Side-chain replacements in a nanobody against a putative pre-16S rRNA nuclease

The target is a putative bacterial pre-16S rRNA nuclease: MNILGVDYGKNKIGLAWLQTSLDIILPFGLVIEKTREEQLRKLAKIIKEENIDKIVFGWPITLEDMTENKNTERIKKFAEDLYKLTNKEFEFVDERLTTAEARNMEGDASLDEKSAMLILKTFLDVK

The starting nanobody, numbered sequentially, is the first template: QGQLVESGGGLVQPGGSLRLSCADAGDISNLIAMAWYRQAPGKERELVARIFSDGNINYADFVKGRFTISRDNAKSTLYLQMNSLKPEDTAMYYCAREDMWPYGRFLRYWGQGTRVTVSA

A model of the two together, with the target as the first chain:
């Protein structure tokens, strides 16, 4: 199975790729587009071309923010719209600690890609 | 818990028609989409059609305009009108409901299935 990890942000979307049969997680680039529609279009193209089977997003949850807020609503709507375009299953994982952990990761990948890699690692660990 | 009950399957000749129904007693407040899937013996379950809560519809490529998905919100019933049926359409057909609960919990529920057999 080919799984795409998505670190959704207003300005940049970080990507990582997981091949479940090989247990390999790799950085997979960024999506930097000015409009939400172009972000969706570019992600849908990647999903088709790279034969992605499932998408995993981060879901920022804190004790103080246990209710939905503007950021979680934005991510939810984006995931739903991507689902409409691709018919690929999606899932959310808790990303409360991924930014801090990404800063401590070594390697040449961008911070956004590292966050997406940690999203995929969290997905594997809770499974 | 959402309970999905399919009906309308049966035996038909090639070129025939069937209308599948799926009664859905679940609360619609968290509903993303409802869908029909099918599974032939020894095959993986595959998407046939999906209708989103906002009315958008996706069909699998093999449908090629032969099937129509619809939902009657007043009756809480999902339909699949199947026309120009082929032997390749022989499968168990499953209704699916897809919800997103707070905090991003995506849940899919399956019906028990209804059998469609297309044979000369």
């Amino acid at each position: 199975m080919n799984i795409l990890g998505v670190d959704y942000g207003k300005n940049k979307i970080g990507l990582a790729w997981l091949q479940t049969s090989l247990d390999i997680i790799l950085p997979f680039g960024l999506v930097i587009e000015k409009t939400r529609e172009e972000q969706l279009r570019k992600l849908a193209k990647i999903i088709k071309e790279e034969n992605i089977d499932k998408i995993v997003f981060g879901w920022p949850i804190t004790l103080e923010d246990m209710t939905e807020n503007k950021n979680t609503e934005r991510i939810k709507k984006f995931a739903e719209d991507l689902y409409k375009l691709t018919n690929k299953e999606f899932e959310f994982v808790d990303e409360r600690l991924t930014t801090a952990e990404a800063r401590n990761m070594e390697g040449d990948a961008s911070l956004d890609e590292k966050s997406a890699m940690l999203i995929l690692k969290t997905f594997l660990d809770v499974k | 818990q959402g309970q999905l009950v399919e009906s309308g399957g049966g035996l038909v000749q090639p070129g025939g028609s069937l209308r599948l129904s799926c009664a859905d007693a679940g609360d619609i407040s968290n509903l993303i989409a409802m869908a029909w899937y099918r599974q032939a013996p020894g095959k993986e379950r595959e998407l046939v059609a999906r209708i989103f809560s906002d009315g958008n519809i996706n069909y699998a490529d093999f449908v090629k305009g032969r099937f129509t998905i619809s939902r009657d919100n007043a009756k809480s019933t999902l339909y699949l009108q199947m026309n120009s049926l082929k032997p390749e359409d022989t499968a168990m057909y499953y209704c699916a409901r897809e919800d997103m609960w707070p905090y991003g919990r995506f849940l899919r529920y399956w019906g028990q299935g209804t059998r469609v057999t297309v044979s000369a």

All structures and outcomes here are computed predictions, untested by experiment.

In the first trial, replacing Phe52 with Tyr in the binder's CDR2 brings a large loss in predicted affinity. Phe52 rests against the target's helical residues Tyr83 and Lys84, whereas the variant cannot be placed reliably. The site may have no room for an added hydroxyl.

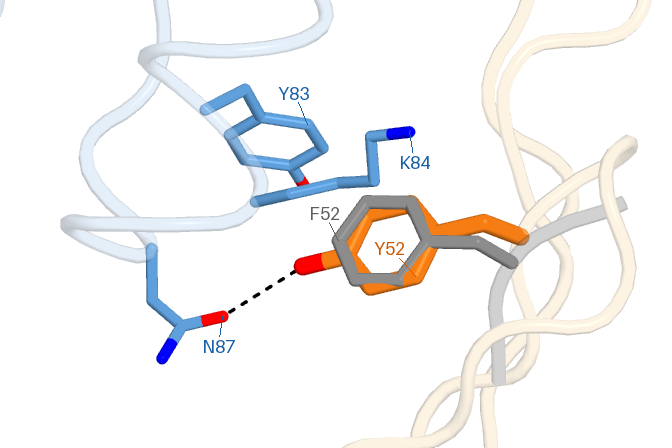
Phe52 to Tyr, with the old side chain gray, the new one orange, and target Tyr83, Lys84 and Asn87 blue. Throughout, dashed lines are the polar contacts of just the one model drawn; only those that persist from model to model count as bonds in the text.

The second trial changes Asn58 to Asp in CDR2, and the predicted outcome is a steep decline in binding. Asn58 hydrogen-bonds to the backbone of target Lys84, but Asp gives no dependable complex. An amide can donate a hydrogen bond and a carboxylate cannot, which may be the cause.

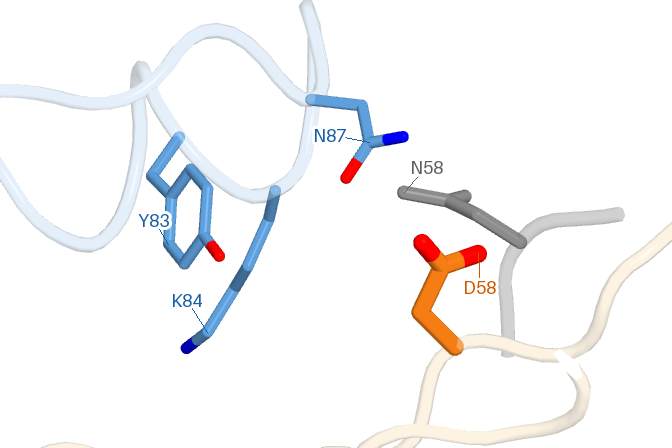
Asn58 to Asp, beside target Tyr83, Lys84 and Asn87.

Given Arg50 to Thr in CDR2 and Gly104 to Val in CDR3, predicted binding drops sharply. Arg50 lies against target Tyr83 and hydrogen-bonds to it and to Asn87, while Gly104 grazes target Trp59 and Phe92. The variant's placement is uncertain, and either replacement could be responsible.

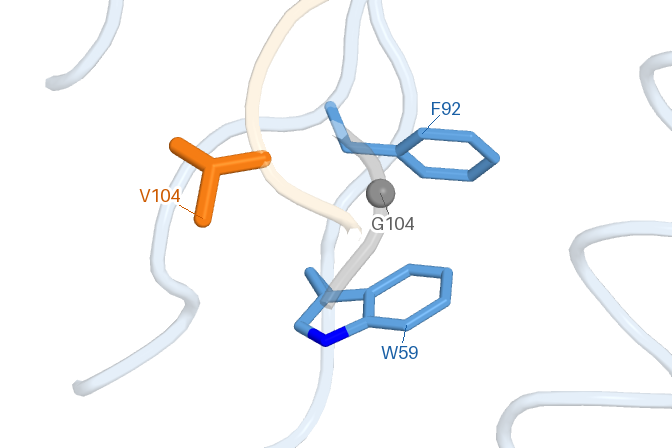
Gly104 to Val, near target Trp59 and Phe92.

After Tyr103 to Ser in CDR3, the binder shows a gain in predicted affinity and becomes the template. Tyr103 touches target Ile61, Met66 and Thr67 and hydrogen-bonds to the Met66 backbone, whereas Ser only brushes Trp59 and Phe92. However, binder Gly104 gains a backbone-to-backbone hydrogen bond with Phe92 in a target strand, and binder Phe106 now meets Glu89. The benefit probably lies in this resettling of the loop.

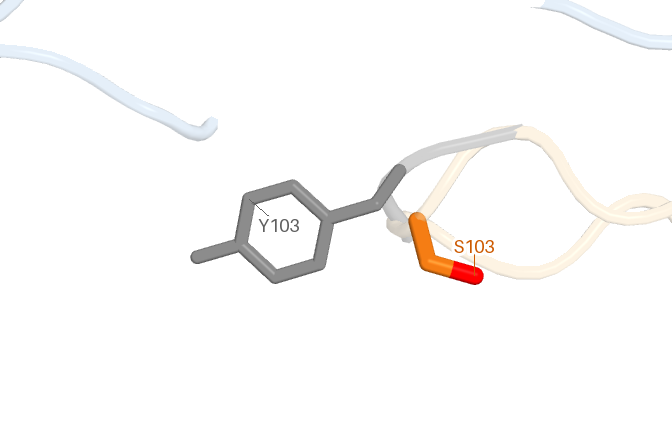
Tyr103 to Ser, with the old binder laid onto the new pose.

The fifth trial changes Phe52 to Gln, and the computed result is a severe decline in binding. No credible pose remains. A flexible polar amide is presumably a poor substitute for a flat ring against target Tyr83 and the hydrocarbon stem of Lys84.

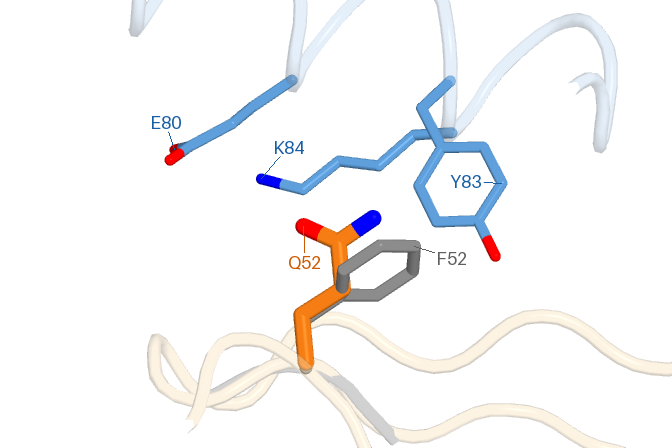
Phe52 to Gln, overlaid on the template's pose, with target Glu80, Tyr83 and Lys84.

With Arg50 to Phe, modelled binding falls far below the template's. The variant has no well-defined position on the target. A phenyl ring could in principle pack on target Tyr83, but it cannot supply arginine's hydrogen bonds to Tyr83 and Asn87, and its shape may fit badly.

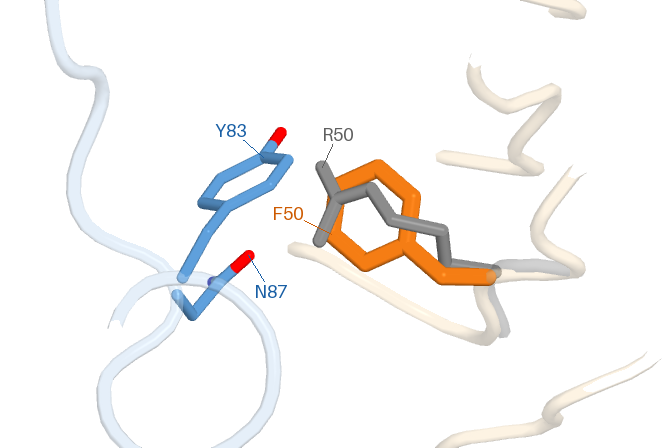
Arg50 to Phe, overlaid on the template's pose, with target Tyr83 and Asn87.

After Ile32 to Leu in CDR1 and Met100 to Leu in CDR3, the binder gains predicted affinity, and both replacements enter the template. Leu32 keeps isoleucine's contacts with target Tyr83 and Phe90 and adds Glu80. Leu100, like methionine, sits on target Phe90 and Phe92. Leucine may fit this aromatic surface more snugly, though neither replacement can be credited alone.

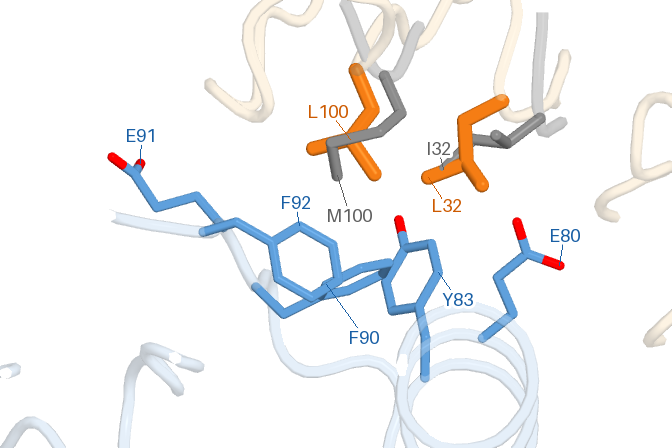
Ile32 to Leu and Met100 to Leu, with target Glu80, Tyr83, Phe90, Glu91 and Phe92.

The eighth trial changes Phe52 to Leu, and the prediction is a large decline in binding. The packing on target Tyr83 and Lys84 gives way to an uncertain pose. Together with Tyr and Gln, this suggests that the site needs both the shape and the nonpolar character of phenylalanine.

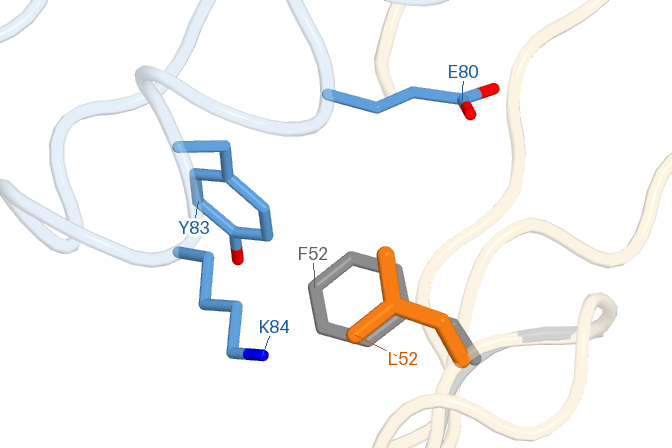
Phe52 to Leu, beside target Glu80, Tyr83 and Lys84.

Given Arg50 to Ser, predicted binding drops. Serine makes no lasting contact, so arginine's hydrogen bonds to target Tyr83 and Asn87 disappear, and binder Arg108 also loses its salt bridge to Glu89. Binder Tyr37 picks up a hydrogen bond to Asn87, and binder Glu98 settles against Tyr83. This partial compensation may explain why Ser costs less than Phe.

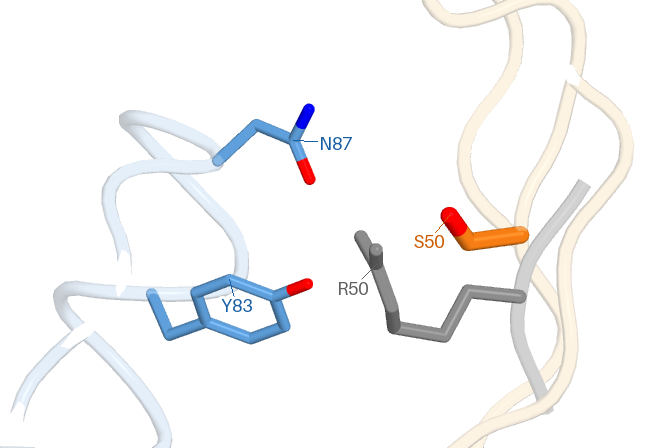
Arg50 to Ser, beside target Tyr83 and Asn87.

After Asn58 to Glu in CDR2 and Glu98 to Leu in CDR3, the binder shows a large loss in computed affinity. In the template, Asn58 hydrogen-bonds to the target's Lys84 backbone and Glu98 to its Tyr83. The variant finds no convincing pose, perhaps because both bonds are forfeited, but the two effects cannot be separated.

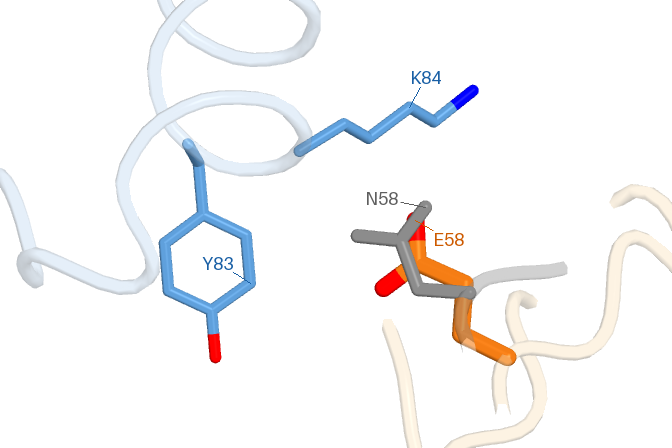
Asn58 to Glu, near target Tyr83 and Lys84.

The eleventh trial changes Glu98 to Phe and Phe106 to Tyr, both in CDR3, and the expected outcome is much weaker binding. The first removes a hydrogen-bond partner of target Tyr83, and the second adds a hydroxyl to a ring lying against Tyr83 and Glu89. Either could disturb the fit, and no trustworthy complex shows which.

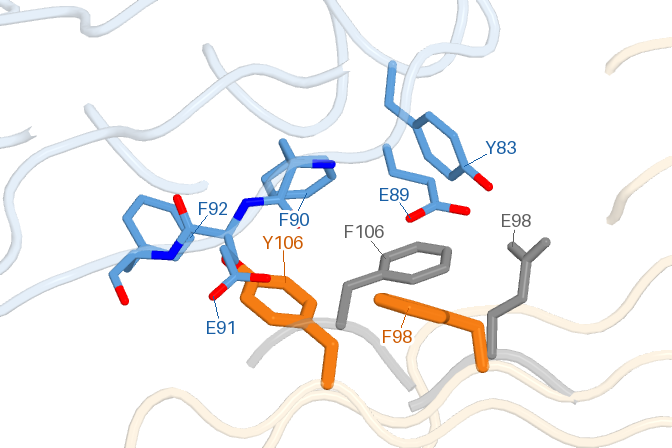
Glu98 to Phe and Phe106 to Tyr, overlaid on the template's pose, with target Tyr83 and Glu89 through Phe92.

With Trp101 to Asp in CDR3, predicted binding rises, and the variant becomes the template. Tryptophan lies against target Trp59, Lys76 and Phe92, while aspartate has no persistent partner. The contacts do not explain the gain.

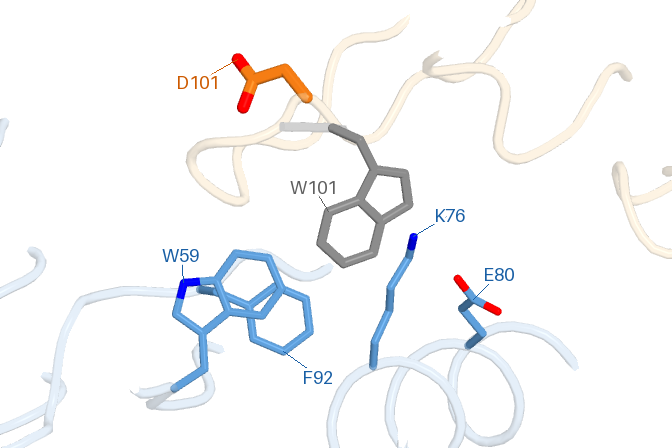
Trp101 to Asp, with target Trp59, Lys76, Glu80 and Phe92.

After Leu32 to Ile in CDR1 and Asn56 to Tyr in CDR2, the binder gains modelled affinity, and both are carried forward. Ile32 keeps target Phe90 but gives up Glu80 and Tyr83. Tyr56 touches target Lys84, as Asn does. Its ring may cover the lysine's stem more fully, although the trial does not isolate that effect.

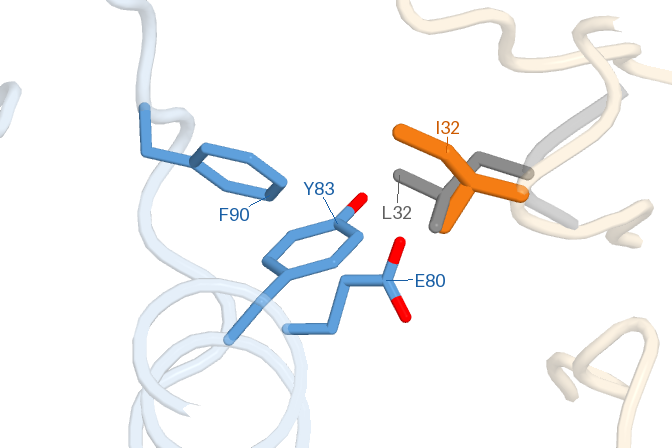
Leu32 to Ile, with target Glu80, Tyr83 and Phe90.

The fourteenth trial changes Phe52 to Ala and Phe106 to Asp, and the predicted outcome is a steep decline in binding. Both rings touch target Tyr83, with Phe52 also on Lys84 and Phe106 on Glu89 and Phe90. The variant cannot be positioned with confidence. Lost packing is a likely cause, and Asp106 might also repel Glu89.

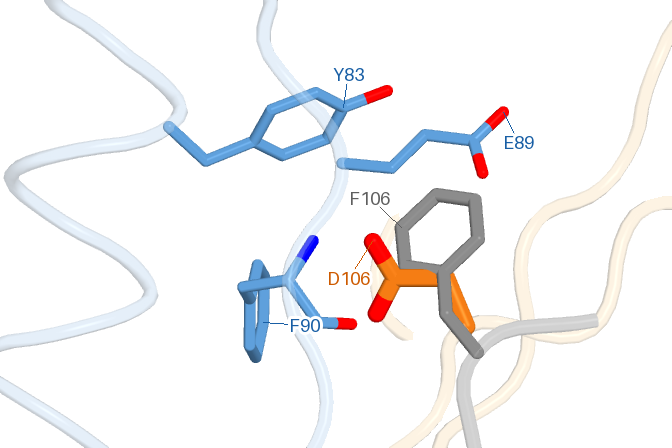
Phe106 to Asp, overlaid on the template's pose, with target Tyr83, Glu89 and Phe90.

Given Tyr56 to Asp and Ser103 to Tyr, predicted binding stays about level, and the template is unchanged. Asp56 keeps the contact with target Lys84 and adds a salt bridge to it. Tyr103 trades serine's faint contacts for target Leu63, and binder Arg108 gains packing against Glu89. The replacements may each be neutral, or they may cancel.

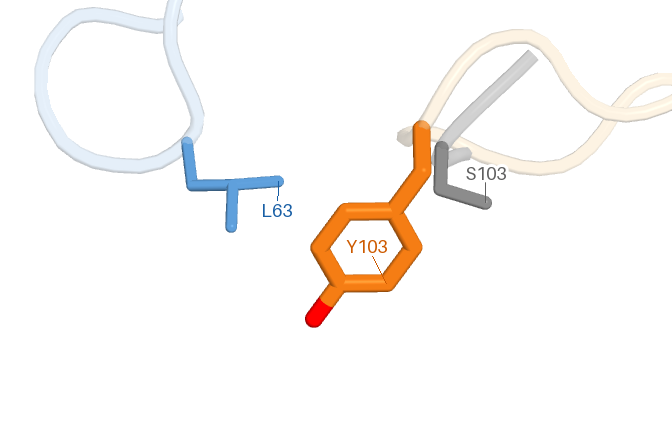
Ser103 to Tyr, beside target Leu63.

The best design of the series comes from the thirteenth trial: QGQLVESGGGLVQPGGSLRLSCADAGDISNLIAMAWYRQAPGKERELVARIFSDGYINYADFVKGRFTISRDNAKSTLYLQMNSLKPEDTAMYYCAREDLDPSGRFLRYWGQGTRVTVSA

It differs from the start by Asn56 to Tyr, Met100 to Leu, Trp101 to Asp and Tyr103 to Ser. Its interface is confidently modelled, and its predicted binding is far better.

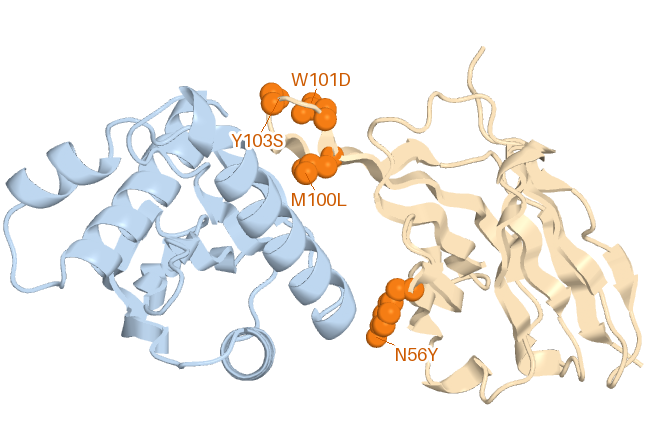
The final complex, with the target pale blue, the binder pale orange, and side chains that differ from the start as orange spheres.

Against this target, the predictions favor a binder that surrounds Tyr83, with hydrogen bonds from Arg50, Glu98 and Arg108 and phenyl rings at 52 and 106. Arg50 also reaches target Asn87, and Arg108 pairs with Glu89. Target Lys84 takes a backbone hydrogen bond from the Asn58 amide, packing from Tyr56, and a salt bridge from Asp54, which also pairs with Lys77. On the target strand, nonpolar Ile32 and Leu100 cover Phe90, while Gly104 bonds to the Phe92 backbone. Small polar residues serve well at binder positions 101 and 103, even with few contacts. The predictions disfavor replacing Phe52, even conservatively, giving up Arg50, or placing an acid at 58. Replacements at 98, 104 and 106 also appear risky, though that evidence comes only from paired changes.